Researcher: The binder covers a surface of helices, strands and loops on GreA, a bacterial transcription elongation factor.

The target sequence is: MSYALYNTQAMNPREDENTYLSQEKFDELTEELEHLKTVRRREIAEQLEYARSLGDLSENAEYEEARNLQAATEDRIRVIEEQLSHARIIEHAKGKGNTVSLGTTVSIQKQGDKDDHIYEIVGSAEANMQERKISHLSPLGSALMGKKKGDVFTFETPKGAQKYKIVSIK

The starting design, an 82-residue minibinder, is: MSEKIREILEELAEGKLDAEEAERAIEELFREAKKEGLTEKEVFDIAEEVAEEKAKKEGKDPKEYYEMLDFFFYGIPPGLSL

Co-folded model of the target and the binder:
Amino acid sequence: MSYALYNTQAMNPREDENTYLSQEKFDELTEELEHLKTVRRREIAEQLEYARSLGDLSENAEYEEARNLQAATEDRIRVIEEQLSHARIIEHAKGKGNTVSLGTTVSIQKQGDKDDHIYEIVGSAEANMQERKISHLSPLGSALMGKKKGDVFTFETPKGAQKYKIVSIK
Amino acid sequence: MSEKIREILEELAEGKLDAEEAERAIEELFREAKKEGLTEKEVFDIAEEVAEEKAKKEGKDPKEYYEMLDFFFYGIPPGLSL
Repeated sequence: MSYALYNTQAMNPREDENTYLSQEKFDELTEELEHLKTVRRREIAEQLEYARSLGDLSENAEYEEARNLQAATEDRIRVIEEQLSHARIIEHAKGKGNTVSLGTTVSIQKQGDKDDHIYEIVGSAEANMQERKISHLSPLGSALMGKKKGDVFTFETPKGAQKYKIVSIK
Repeated sequence: MSEKIREILEELAEGKLDAEEAERAIEELFREAKKEGLTEKEVFDIAEEVAEEKAKKEGKDPKEYYEMLDFFFYGIPPGLSL
């Protein structure tokens, strides 16, 4: 089984309707939802009112822009509400440190390097290279799951193999 | 080769997609590859070609684009590259 097919299978029709979120992400989405439903809706309503005061709406670019912003805002609200309604909170394993699991932060050292690098294991929707968040369903993320401090393992791809060590788990 | 496959790979390599957009793009990528009878190796070969072409066009180091693709395909972040 290739690594790309592995990722495709994890994202294929068997994917659960549930949204797996950290508590922090859940709180962030809840706050964003509140802001959109209160402050942002009000701002857009004011923009629509202002645009209407400028006269005929048939050629009113400000009115069209406000309508576009309204549509985008309502779409974002719907998406967040759906995510929160299907949310399953994952627990961060802060301070327990025994095994790599969803929500843990791991320090990983590549064979031959002196430095280690810190990554968080997250659900697929939260994966982000710049934020150092690795999906637990990715080939590397899934290989990390269940590892313990001090474990050494070899990770193989069609491009080659690399040995990694779990230096610490937070 | 399908221009659609190359377009998807360029979009992934650009790194502007969020996690959900990237997942959809990868699903579409392999659906298109399956329609064309491409092997996984052939898809990766095309991906490397796209990364090289994009880097040359933009005058950038292809490493950035290789890292982005490695992350999406394998979950390998910078710092742990092969």

How is each mutant judged?

Modeller: Against the reference, the best design so far, from which it is made. All structures and outcomes here come from computation, and none from experiment.

Researcher: What does F73L do? In binder helix 4, Phe73 makes a backbone hydrogen bond to target Asn7.

Modeller: Predicted binding is improved, so this mutant becomes the reference. Leu73 only grazes target Tyr6 and Pro139, but binder Ala19 now meets target Glu126, and binder Glu23 and Gly79 gain hydrogen bonds to target Ser124 and His117. A smaller side chain may let the binder settle better.

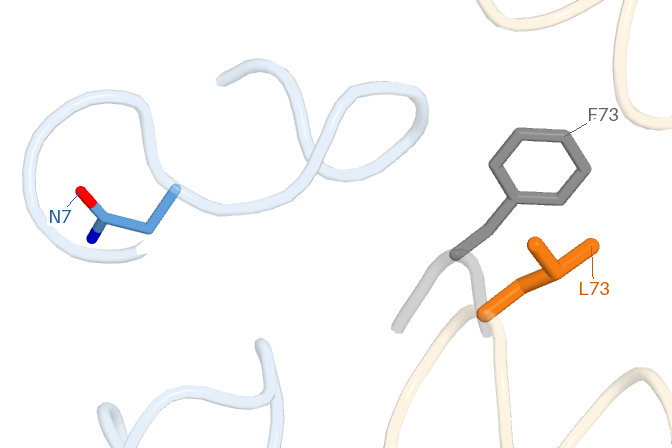
F73L beside target Asn7, with the old side chain gray, the new one orange and target residues blue. Dashes in these pictures mark polar contacts in a single prediction; the text goes by what most predictions agree on, which may be fewer bonds.

Researcher: And F72L, where the phenylalanine just brushes target Tyr6?

Modeller: It ranks better and is kept. Leu72 has no lasting target contact. Binder Phe71 gains packing against target Lys133 and Ile134 while helix 2 loses some, so the benefit is probably indirect.

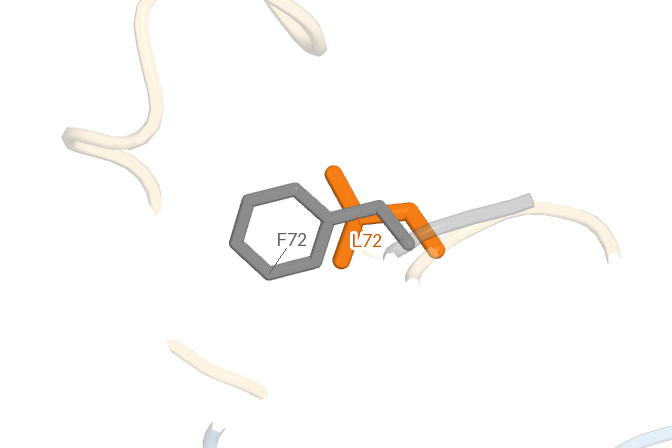
F72L, with no target residue near enough to draw.

Researcher: In the binder's tail, Leu80 lies against target Ile108, Tyr119 and Tyr164, with a backbone hydrogen bond to Tyr164. What about L80M?

Modeller: Computed binding goes down sharply, and Leu80 stays. Methionine keeps those neighbours and adds target His117, but loses the Tyr164 hydrogen bond, and the binder's nearby prolines change contacts. This hydrophobic patch seems to prefer branched leucine to a longer, more flexible chain.

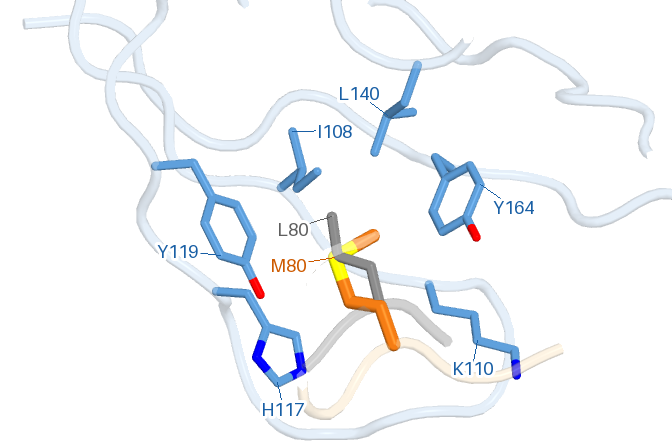
L80M among target Ile108, His117, Tyr119 and Tyr164.

Researcher: Binder Tyr74 rests on target Pro139, Thr157 and Pro158, and its backbone hydrogen-bonds to that of target Leu140. How does Y74I fare?

Modeller: It ranks far worse and is dropped. The mutant cannot be placed reliably on the target, so its contacts are unknown. Possibly isoleucine cannot replace a flat ring lying against prolines.

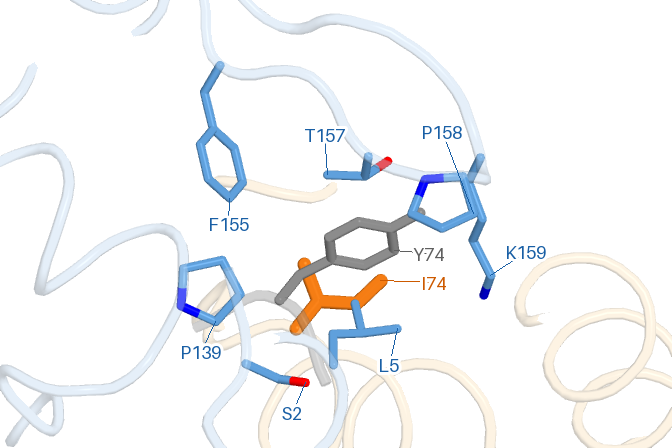
Y74I near target Pro139, Phe155, Thr157 and Pro158.

Researcher: What about F30L in binder helix 2, where Phe30 has no consistent target partner?

Modeller: Predicted binding is essentially unchanged, and the reference stands. Leu30 reaches target Tyr6, while binder Phe71 loses target Lys133; such exchanges may cancel out.

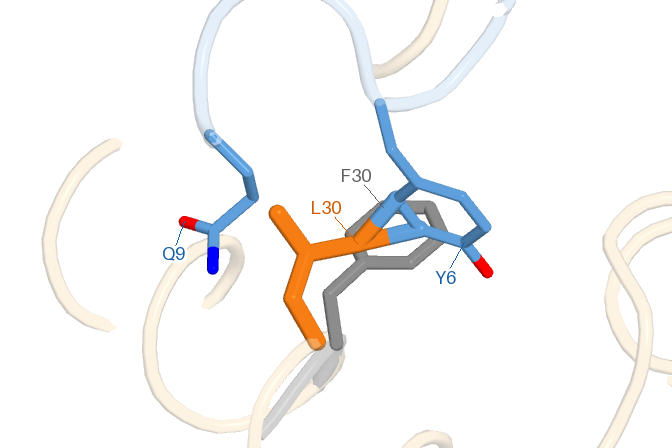
F30L near target Tyr6 and Gln9, with the old binder overlaid on the new pose.

Researcher: Binder Leu73 only skims target Pro139. What happens when L73F restores the ring?

Modeller: Predicted binding is reduced, so leucine remains. The ring makes only glancing contact with target Tyr6 and Pro139, apparently adding bulk without useful packing. Both directions of this swap favor leucine.

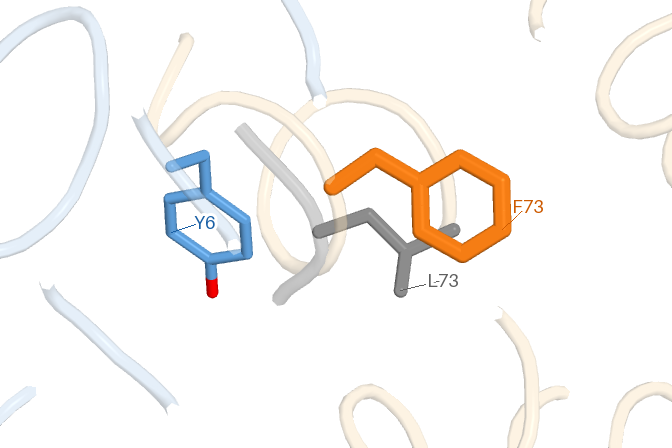
L73F beside target Tyr6.

Researcher: And F30Y, at the binder phenylalanine that holds no target contact?

Modeller: Computed binding goes up, and Tyr30 joins the reference. It has no stable target contact either, and binder Glu40 replaces Lys41 against target Pro158. The contacts do not explain the gain.

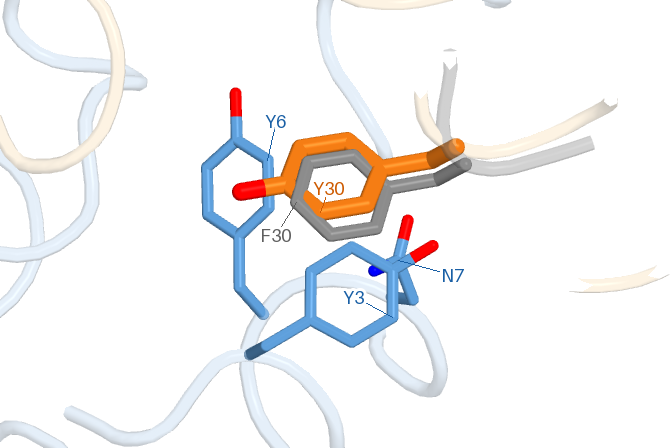
F30Y near target Tyr3, Tyr6 and Asn7.

Researcher: In the same helix, Ile26 leans on target Arg14. What does I26Q do?

Modeller: The edit is predicted to be very harmful and is discarded. The binder shifts, Gln26 scarcely reaches target Tyr6, and binder Glu23 loses its hydrogen bond to target Ser124. A polar side chain may disturb hydrophobic packing that positions helix 2.

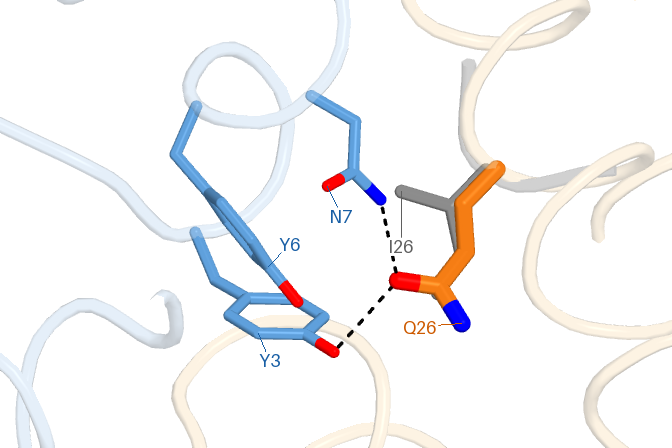
I26Q near target Tyr3, Tyr6 and Asn7, with the old binder overlaid on the new pose.

Researcher: Ala22, also in helix 2, makes no regular contact with the target. How about A22P?

Modeller: That mutant ranks worse, so alanine stays. Proline adds no contact and, lacking a backbone amide hydrogen, probably disturbs the helix.

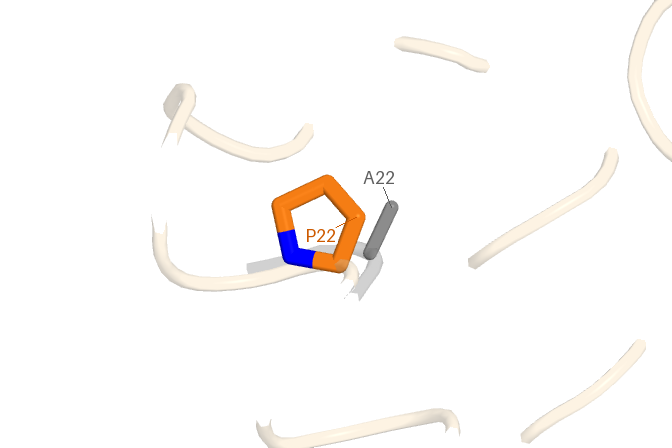
A22P, with no target residue near enough to draw.

Researcher: Y74F removes the hydroxyl from binder Tyr74, which sits against target Pro158 and shares a backbone hydrogen bond with target Leu140. What follows?

Modeller: Computed binding goes down, and tyrosine is retained. Phe74 preserves both interactions, so they do not account for the loss. Taken with Y74I, this suggests that both ring and hydroxyl matter.

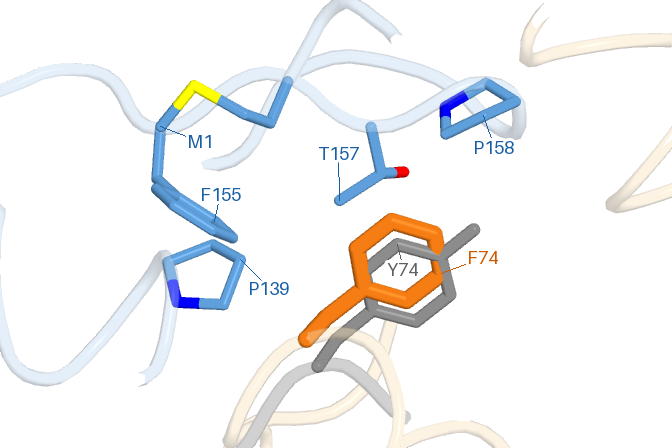
Y74F near target Pro139, Phe155, Thr157 and Pro158.

Researcher: What if I26V shortens the binder isoleucine that touches target Arg14?

Modeller: It is predicted to be harmless, ranking about level, and the reference is unchanged. Val26 gives up that contact, and binder Phe71 loses target Ile134. Hydrophobic character may therefore matter more here than reaching Arg14.

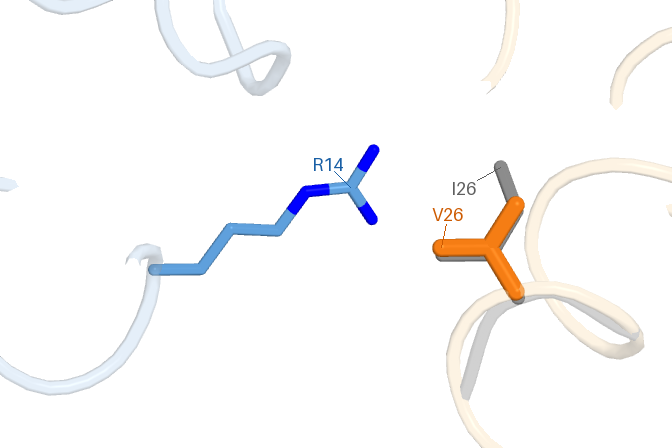
I26V beside target Arg14, with the old binder overlaid on the new pose.

Researcher: Binder Gly75, just after helix 4, lightly touches target Ile134, Ser138, Pro139 and Leu140. What about G75E?

Modeller: Predicted binding is greatly reduced, so glycine stays. No trustworthy bound arrangement emerges. There is probably too little room for a charged side chain against this largely nonpolar patch.

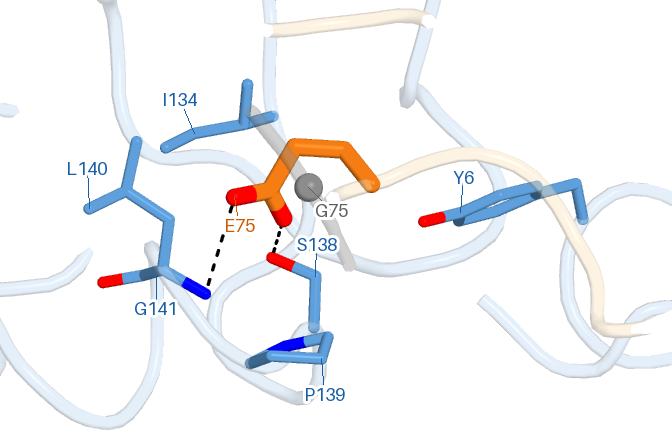
G75E near target Ile134, Ser138, Pro139 and Leu140.

Researcher: One mutant combines A13L, E20V and I26V. Binder Ala13, in helix 1, has no persistent target contact. Binder Glu20 forms a salt bridge with target Arg76 and both hydrogen-bonds to and packs against target Gln83, while binder Ile26 touches target Arg14. How does it rank?

Modeller: It ranks better, and all three edits enter the reference. Leu13 and Val26 hold no target contact, while Val20 nestles against target Gln83 and Ala125. Binder Glu21 now pairs with target Arg76, binder Arg24 pairs with target Glu82, and binder Ala19 reaches target Ala127. Binder Phe71 loses target Ile134, and binder Gly79 its hydrogen bond to target His117.

Valine may supply nonpolar packing while its neighbours satisfy the charges. I26V alone is about neutral, but the other edits are not tested separately, so no single edit earns the credit.

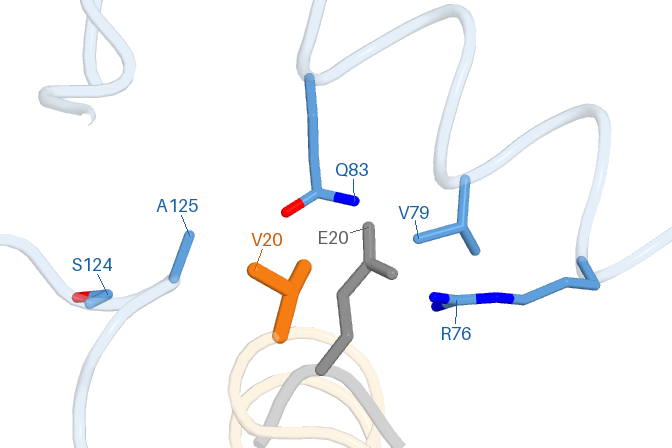
E20V among target Arg76, Val79, Gln83, Ser124 and Ala125.

Researcher: With binder Val26 not engaging the target, what does V26S do?

Modeller: It is predicted to be harmful, and valine stays. Ser26 also lacks a firm contact, although binder Tyr30 gains target Asn7 and binder Tyr74 gains target Phe155. Both polar replacements at this position fare worse, which suggests a hydrophobic role within the binder's fold.

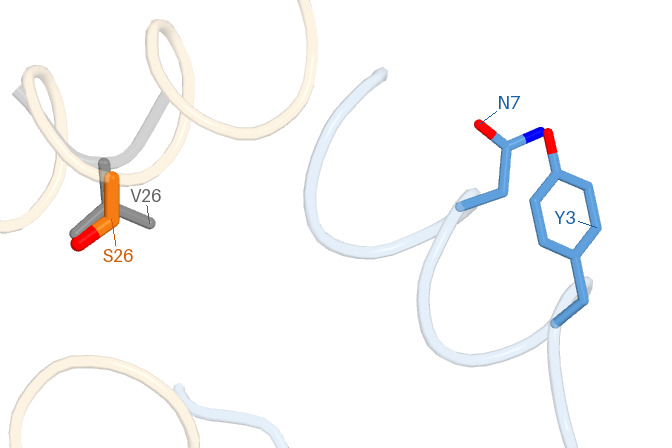
V26S near target Tyr3 and Asn7.

Researcher: In the binder's tail, Gly79 brushes target Lys110, His117 and Tyr119. And G79W?

Modeller: Computed binding goes down steeply, and the edit is rejected. Trp79 lies against target His117, but binder Pro78 loses its backbone hydrogen bond to target Tyr119. The tail may need glycine's small size or flexibility to follow the target's strands.

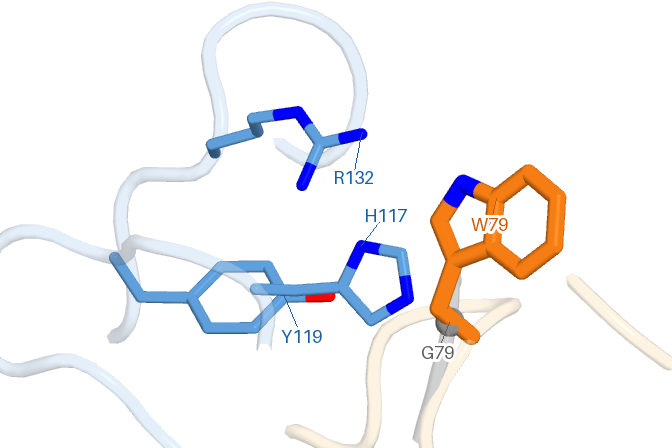
G79W near target His117, Tyr119 and Arg132.

Researcher: Which design is best overall?

Modeller: The one carrying A13L, E20V, I26V, F30Y, F72L and F73L. It ranks far better than the start, and its interface is predicted with confidence.

Its sequence is: MSEKIREILEELLEGKLDAVEAERAVEELYREAKKEGLTEKEVFDIAEEVAEEKAKKEGKDPKEYYEMLDFLLYGIPPGLSL

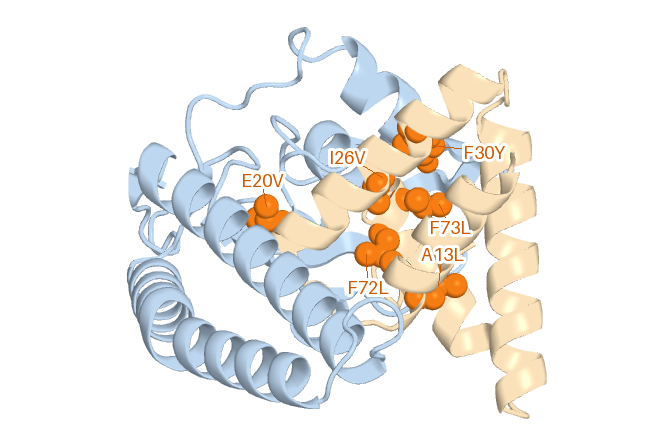
The final complex, with the target pale blue, the binder pale orange and side chains that differ from the start as orange spheres.

Researcher: So what does this target want from a binder?

Modeller: The predictions favor a close fit from the end of helix 4 through the tail: tyrosine at binder position 74 against target Pro139 and Pro158, leucine at 80 against target Ile108, Tyr119 and Tyr164, and glycines at 75 and 79. Binder Phe71, Ile76, Pro77 and Pro78 add nonpolar packing, and binder Asp70 pairs with target Lys159, though no edit tests them.

In helix 2, the favored design has small nonpolar Ala19 and Val20 against target Ala125, with acidic Asp18 and Glu21 facing target Arg76 and basic Arg24 facing target Glu82. At binder positions with little direct contact, the predictions prefer leucine to phenylalanine at 72 and 73, tyrosine at 30, and valine or isoleucine at 26. They argue against proline at 22, polar side chains at 26, isoleucine or phenylalanine at 74, methionine at 80, and large side chains in place of the tail's glycines.